# Side-chain substitutions in a minibinder against a winged helix protein

The site on this winged helix DNA-binding domain-containing protein, from unclassified Candidatus Micrarchaeota, posed a mixed chemical problem. Its helices presented aromatic and aliphatic side chains among acidic and basic ones, so a 94-residue minibinder had to cover nonpolar surface while accommodating both charges. All structures and changes in binding described here were computed, and none was verified by measurement.

Target sequence: MPASLPDIVSDSKALNSKVFSLPRLLILSSLDELPERESAQYRELKGALGLGDGVLFANLKALLQMGYIQEGEAKVEERNMTVYSIAKEGKEELKRLREWFLKWINLGGENEGHK

Starting binder sequence: SERRELRRQIARQLRKLYRKTKDPEQREVIKEAIKAARYAIKNDLKAGRKILAFLRSDDDEARELAANLPNVYLVMNSSARERLRAYRAALRKQ

The two are predicted to dock like this:
Amino acid sequence: MPASLPDIVSDSKALNSKVFSLPRLLILSSLDELPERESAQYRELKGALGLGDGVLFANLKALLQMGYIQEGEAKVEERNMTVYSIAKEGKEELKRLREWFLKWINLGGENEGHK
Amino acid sequence: SERRELRRQIARQLRKLYRKTKDPEQREVIKEAIKAARYAIKNDLKAGRKILAFLRSDDDEARELAANLPNVYLVMNSSARERLRAYRAALRKQ
Repeated sequence: MPASLPDIVSDSKALNSKVFSLPRLLILSSLDELPERESAQYRELKGALGLGDGVLFANLKALLQMGYIQEGEAKVEERNMTVYSIAKEGKEELKRLREWFLKWINLGGENEGHK
Repeated sequence: SERRELRRQIARQLRKLYRKTKDPEQREVIKEAIKAARYAIKNDLKAGRKILAFLRSDDDEARELAANLPNVYLVMNSSARERLRAYRAALRKQ
């Protein structure tokens, strides 16, 4: 049976809506695109995402508290730099969101043109 | 055009929802969504119509969900070119 509006809304209850802000979605998506062993420095995230320090820092803290990203240190030119990577739980949340999004974008199963 | 009218109607519905919303985080999501809707669904009438249908639903949960959809769409379905534009704009401020 094709997906319906009530089904799509009901399925969305498995998602964590606190992730749906643009900064949080951008941070998670960017970290998820990194190779599995790689992390991003704060400055790299800031430059890549174009977020101000206050916005970036507050949302990194929120994602850390939710358990979706990890904070660590990496040595860069003999200095310890804070780095971030996506956690398993964050990857799983993005997977759920992407799977839900595909259902939503295909809602109704209609022709590819206009209604 | 139909695209311009659709964007106007989505923005109107999001502003109505913003005025009724008390949760600070959700208010911020709606403000972002107003901006995202103008940018992300510019060339996607199908997605825009679905967002608008959710925004007009009598179901409070559907309307709440719809406020998140422009942000999700922007990240999940924006072209690389649109993401690059946003990135380059941010670099000019540094």

Each design was made from, and compared with, the best binder so far, called the template. Target residues are identified as such, and all others belong to the binder.

## R49H

The predicted effect of R49H was neutral, and the template was retained. Neither arginine nor histidine at this helix 3 position held a steady contact with the target.

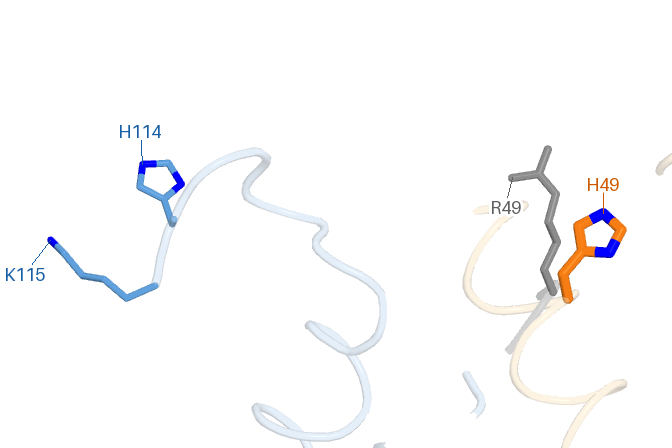
R49H is shown with the old side chain in gray, the new one in orange, and target His114 and Lys115 in blue. Throughout, dashed lines are the polar contacts of just the one model drawn; only those that persist from model to model count as bonds in the text.

## E82H

E82H had a positive predicted effect and was carried forward. Glu82 in helix 5 had lacked a stable partner, whereas histidine hydrogen-bonded to and rested against target Glu33. Nearby, Arg83 gained packing and a backbone hydrogen bond with target Leu49, and Leu84 reached target Leu34. A hydrogen-bond donor probably suited this acidic neighborhood better than another carboxylate.

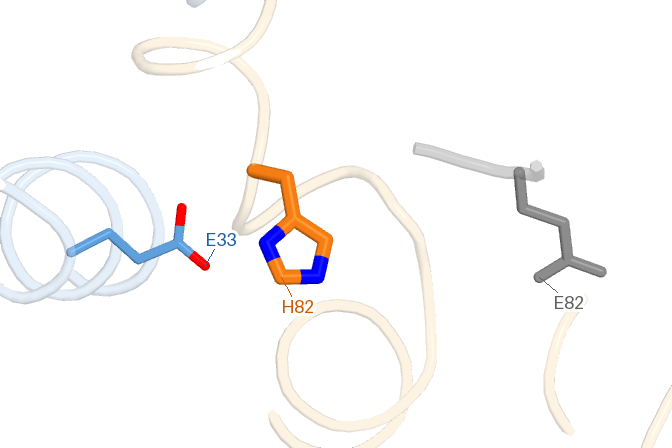
E82H is shown beside target Glu33, with the old binder laid onto the new pose.

## E32D, A47K and R81K

Together, E32D, A47K and R81K had a negative predicted effect. Asp32 in helix 2 preserved the contacts with target Leu22, Lys47 in helix 3 leaned on target Ile105, and position 81 remained peripheral. Tyr73 lost target Ile105, possibly through competition with the lysine, while Asn77 and Arg83 lost target Phe101 and Ala48, respectively.

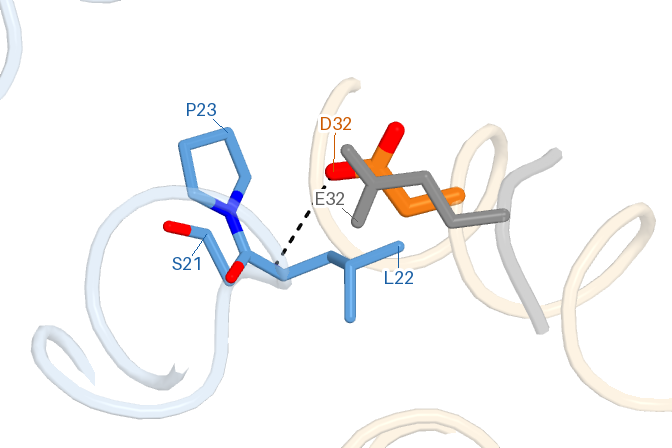
E32D is shown with target Ser21, Leu22 and Pro23.

## A47K

For A47K alone, the predicted effect was strongly negative. Lysine lay against target Trp104 and Ile105, which alanine had only grazed. However, Tyr73 again lost target Ile105, His82 stopped packing against target Glu33, and Arg83 lost its hydrogen bond to target Leu49. On this template, the longer side chain apparently disturbed more than it contributed.

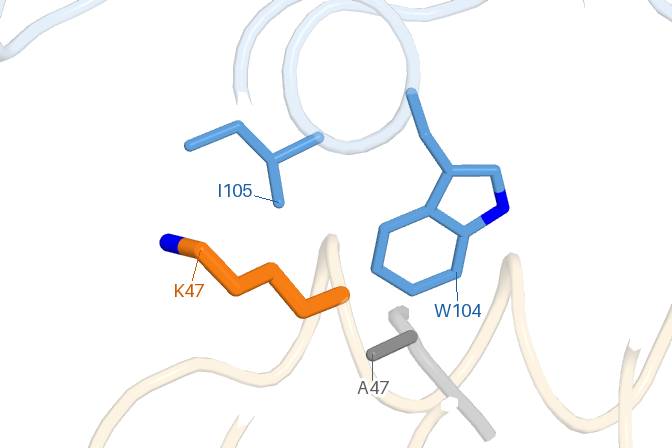
A47K is shown with target Trp104 and Ile105.

## E32R, D44H and R83H

Combining E32R, D44H and R83H produced a large negative predicted effect. Arg32 touched target Pro23 but gave up the backbone hydrogen bond to target Leu22, plausibly because arginine cannot replace a carboxylate as an acceptor. His83 kept the packing at target Ala48 and Leu49 without arginine's hydrogen bond, and loop position 44 stayed marginal.

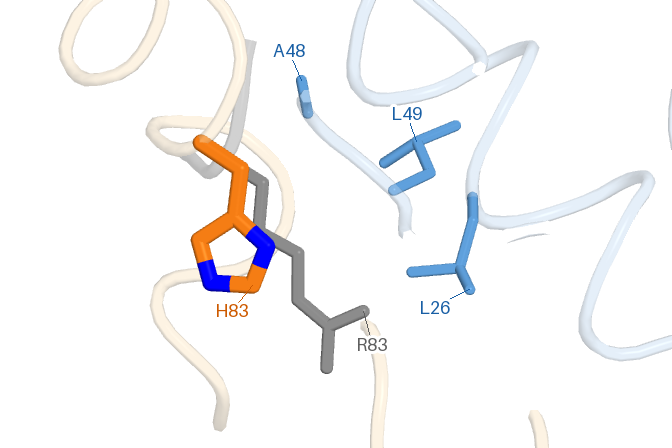
R83H is shown with target Leu26, Ala48 and Leu49.

## E32W, E61H and R81P

The predicted effect of E32W, E61H and R81P was negative. Trp32 covered target Leu22 and Pro23 without the backbone hydrogen bond, and His61 in helix 4 exchanged a salt bridge with target Lys13 for packing on target Val9 and Lys13. Packing may have been a poor substitute for these polar bonds. Pro81 had no lasting contact and could also have strained helix 5.

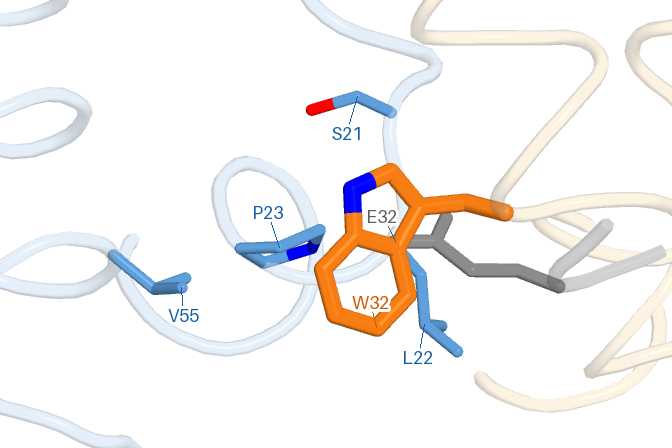
E32W is shown with target Ser21, Leu22, Pro23 and Val55.

## K46R

K46R was neutral in its predicted effect and was not adopted. Lys46 in helix 3 had only brushed target Glu112, and arginine kept the charge without finding a steady partner.

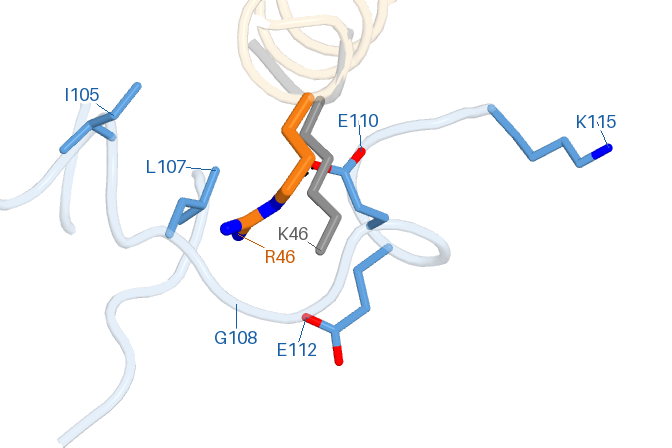
K46R is shown with target residues including Ile105, Glu110 and Glu112.

## E32H, A80S and H82D

A strongly negative predicted effect followed from E32H, A80S and H82D. His32 lost the hydrogen bond to target Leu22, Asp82 disengaged from target Glu33, and Arg83 lost target Ala48 and Leu49. A new hydrogen bond from Ser80 to target Glu33 evidently did not compensate. The result was consistent with an acid being unsuitable at position 82, although that substitution was not isolated.

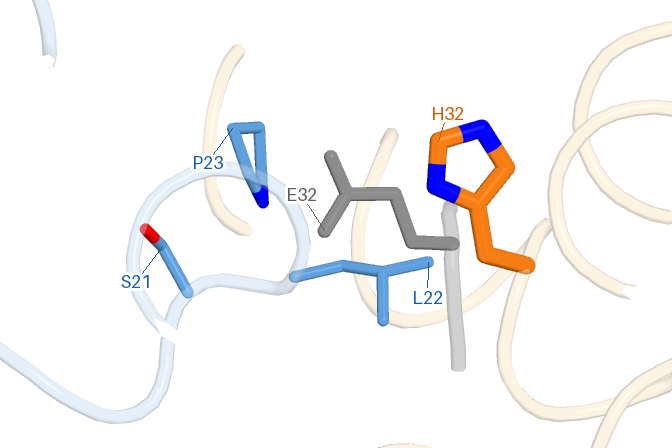
E32H is shown with target Ser21, Leu22 and Pro23.

## A47K, K50Q, L65V and R85V

With A47K, K50Q, L65V and R85V, the predicted effect was positive, and this design became the template. Lys47 now hydrogen-bonded to the backbone of target Trp104 and Ile105 as well as packing there. Lys50 had bonded to the backbone of target Ile105 and Leu107, whereas Gln50 bonded to target Trp104. Val65 kept target Val9 and Trp100 but lost target Ser12. Val85 still touched target Glu33, which gained a salt bridge from Arg81.

Since A47K alone had been strongly unfavorable, context mattered. Removing Lys50 may have freed the target's backbone carbonyls for Lys47, but no single substitution could be credited.

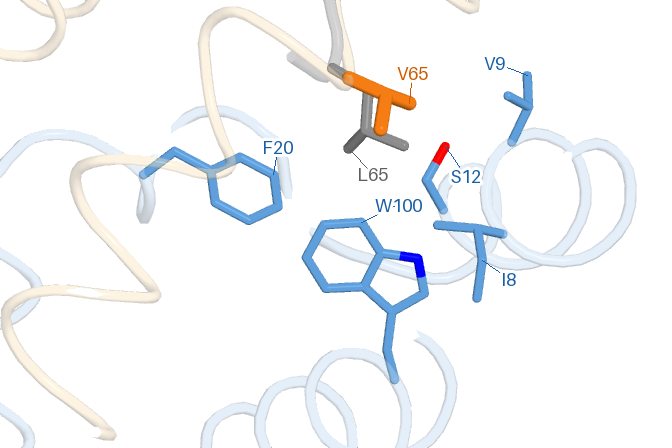
L65V is shown with target Ile8, Val9, Ser12, Phe20 and Trp100.

## K47M, F54L, M76Y and R88W

K47M, F54L, M76Y and R88W had a strongly negative predicted effect. Methionine could not donate the hydrogen bonds of Lys47. Trp88 packed broadly, including against target Leu34 and Leu45, but forfeited arginine's salt bridges with target Glu38 and Glu44. Leu54 and Tyr76 remained on nonpolar surface, so the lost polar bonds seemed the likelier cause, alongside reduced packing by Ile51 and Tyr73.

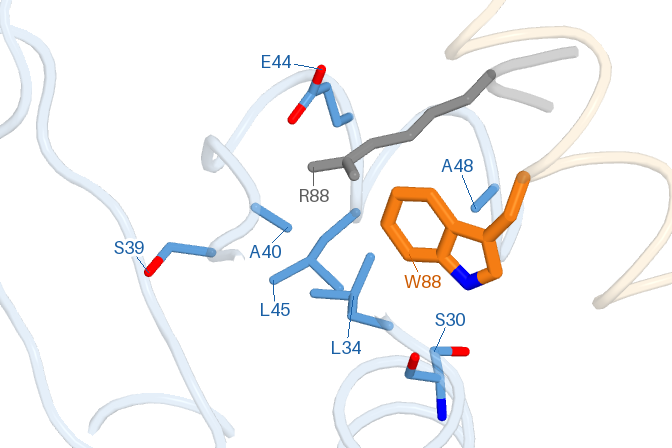
R88W is shown with target residues including Leu34, Glu44 and Leu45.

## E32D, F54A and Y87F

The predicted effect was strongly negative for E32D, F54A and Y87F. Asp32 kept its contacts, and Phe87 added target Glu44 to its own. Ala54, however, no longer reached target Leu5, Ile8 or Val9, and Lys47 and Gln50 lost their hydrogen bonds to target Trp104. Removing the ring at position 54 may have unseated helix 3.

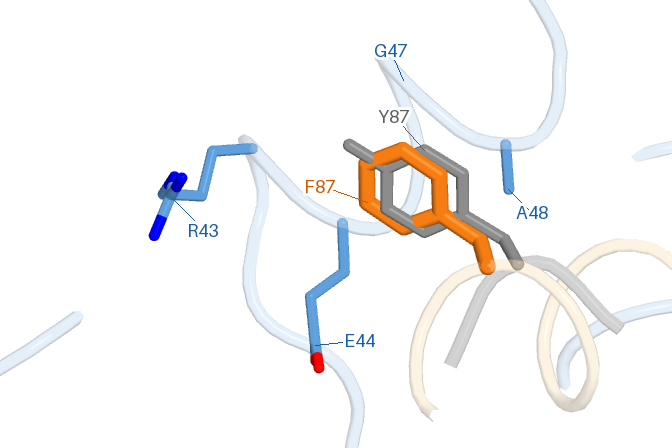
Y87F is shown with target Arg43, Glu44, Gly47 and Ala48.

## E61H, V85F and Y87F

E61H, V85F and Y87F gave a negative predicted effect. His61 traded the salt bridge with target Lys13 for hydrogen bonds to target Val9 and Ser12. Phe85 left target Glu33, Arg81 lost its salt bridge there, and Phe87 moved to target Leu22, Leu26 and Leu51. This suggested a shift of helix 5, with new contacts that failed to offset the lost charge pairs.

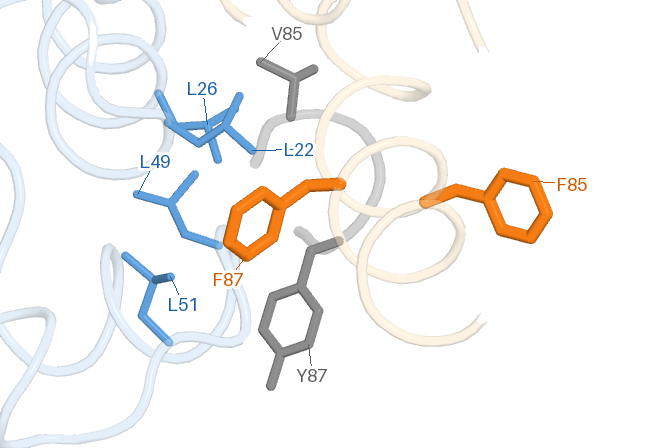
Y87F and V85F are shown with target Leu22, Leu26, Leu49 and Leu51, with the old binder laid onto the new pose.

## V29F, Q50N, V72K and Y73D

For V29F, Q50N, V72K and Y73D, the predicted effect was strongly negative. The complex could not be modelled reliably, so the new contacts were unknown. In the template, Val72 and Tyr73 of helix 4 had covered target Phe20, Leu25, Phe101, Trp104 and Ile105. Burying charges against that hydrophobic surface was probably costly.

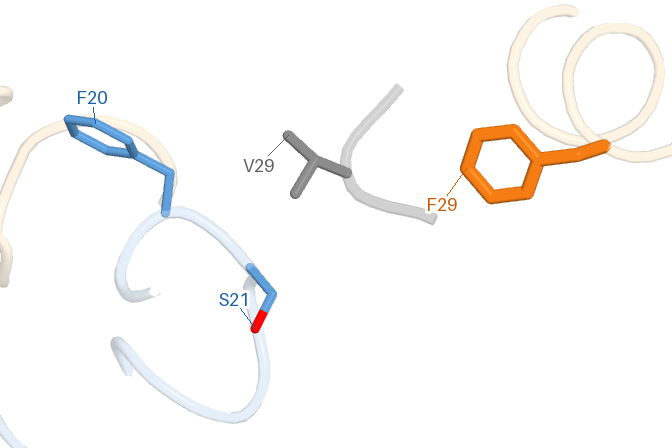
V29F is shown with target Phe20 and Ser21, with the variant laid onto the template's pose.

## A80L, V85I and R88N

The design carrying A80L, V85I and R88N showed a negative predicted effect. Leu80 found no stable partner, Ile85 moved to target Leu49, and Asn88 touched target Gly50 instead of pairing with target Glu38 and Glu44. His82 also lost its hydrogen bond to target Glu33. Arg88 may therefore have helped to position helix 5.

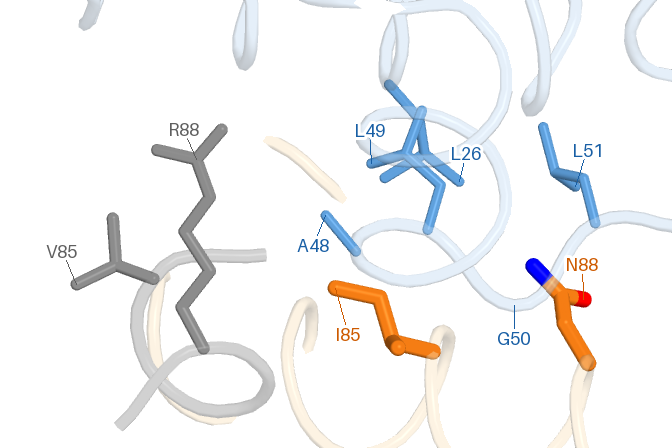
R88N and V85I are shown with target Leu26 and Ala48 through Leu51, with the old binder laid onto the new pose.

## E25S, A62R and V65T

E25S, A62R and V65T had a large negative predicted effect. Ser25 in helix 2 gave up the salt bridges with target Lys18 and Arg24, and Arg62 made only glancing contact. Thr65 hydrogen-bonded to target Ser12 in place of valine's packing against target Val9 and Trp100. Either loss could have contributed.

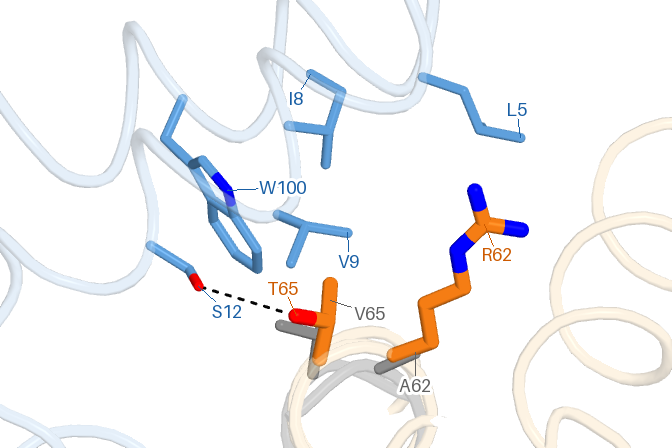
V65T and A62R are shown with target Leu5, Ile8, Val9, Ser12 and Trp100.

## E25K, F54I, N68Q and Y87H

The predicted effect of E25K, F54I, N68Q and Y87H was strongly negative. Lys25 placed a positive charge beside target Arg24, probably turning attraction into repulsion. Ile54 retained only target Leu5, and Gln50 lost its bond to target Trp104. Gln68 and His87 preserved their predecessors' packing.

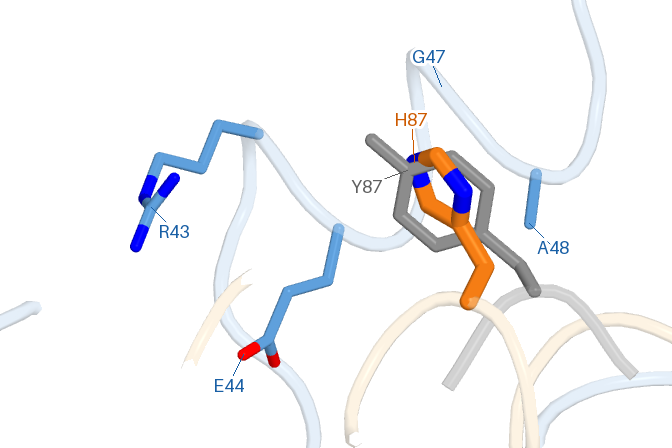
Y87H is shown with target Arg43, Glu44, Gly47 and Ala48.

## K46R alongside Lys47 and Gln50

On this template, K46R again had a neutral predicted effect and was not kept. Lysine had lacked a steady contact, and arginine merely skimmed target Gly108 and Asn111.

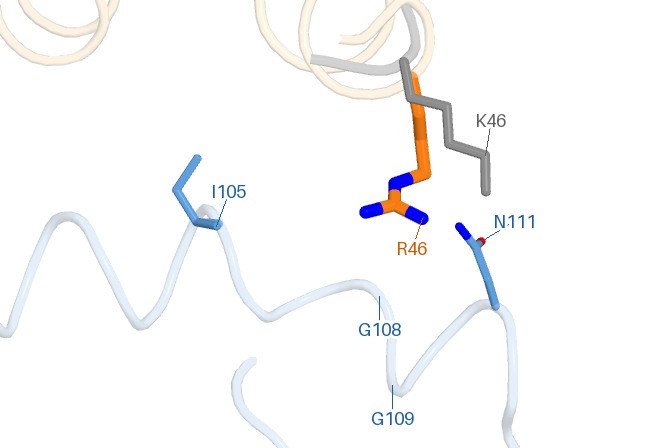
K46R is shown with target Ile105, Gly108, Gly109 and Asn111.

## E25D, E32D and F54L

E25D, E32D and F54L had a positive predicted effect and entered the template. Each reduced a side chain's size while preserving its acidic or nonpolar character. Asp25 kept the salt bridge with target Arg24 but not target Lys18, Asp32 kept its bond to target Leu22, and Leu54 retained only target Leu5. Val29 gained target Phe20, and Ala62 gained target Val9. The smaller residues may have allowed a closer fit, but the contacts did not clearly explain the gain.

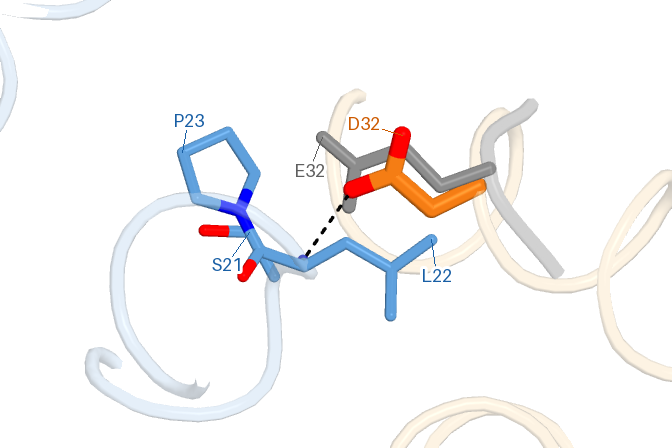
E32D is shown with target Ser21, Leu22 and Pro23.

## D25S, V29F, E61R and R83L

With D25S, V29F, E61R and R83L, the predicted effect was negative. Ser25 and Arg61 abandoned the salt bridges with target Arg24 and Lys13, although Arg61 hydrogen-bonded to target Ser12. Phe29 exchanged target Phe20 for target Lys18, Asp32 lost its backbone bond to target Leu22, and Leu83 stayed against target Leu49. The lost polar pairings offered a plausible explanation.

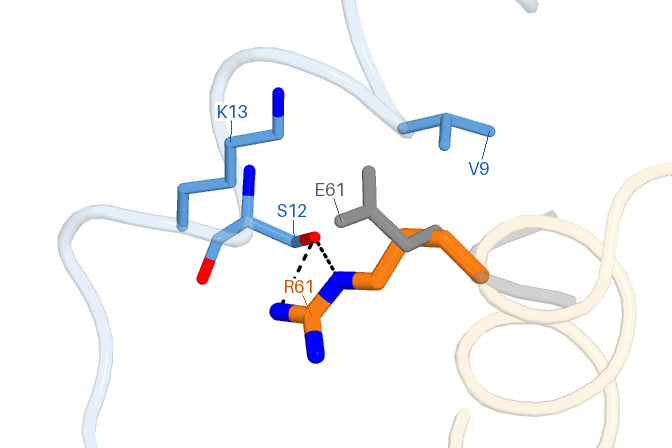
E61R is shown with target Val9, Ser12 and Lys13.

## The combined substitutions

The best design overall carried E25D, E32D, A47K, K50Q, F54L, L65V, E82H and R85V. Relative to the starting binder, the predicted effect was strongly positive, and the interface was modelled with confidence.

Final binder sequence: SERRELRRQIARQLRKLYRKTKDPDQREVIKDAIKAARYAIKNDLKKGRQILALLRSDDDEAREVAANLPNVYLVMNSSARHRLVAYRAALRKQ

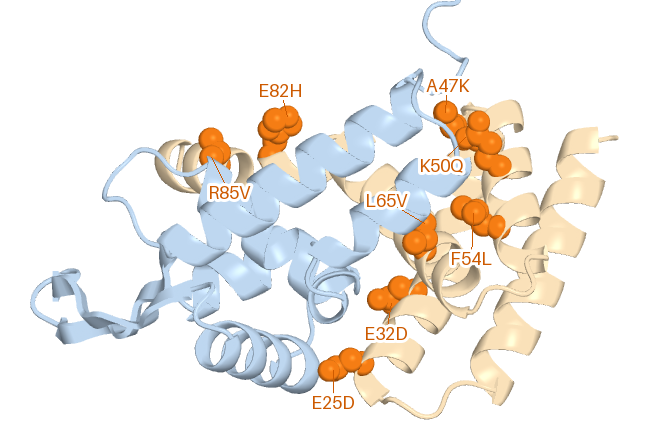
The whole complex is shown with the target in pale blue, the binder in pale orange, and side chains that differ from the start as orange spheres.

The predictions favored a hydrophobic center on helix 4, with Val65, Leu69, Val72, Tyr73 and Met76 covering target Phe20, Trp100, Phe101 and Trp104. Beside it, they favored leucine or phenylalanine at position 54 against target Leu5, and hydrogen-bond donors near target Trp104, where Lys47 was retained only in a combination that included Gln50.

Around this center, the predictions favored complementary polar groups: acids at positions 25 and 61 for target Arg24 and Lys13, a carboxylate at 32 for the backbone of target Leu22, histidine at 82 for target Glu33, and arginine at 88 for target Glu38 and Glu44. Only the benefit of His82 was isolated, so the other preferences were inferred from combinations. On that evidence, the predictions argued against charges at 72 and 73, alanine at 54, a base at 25, an acid at 82, and trading the polar bonds at 32, 61 or 88 for extra packing.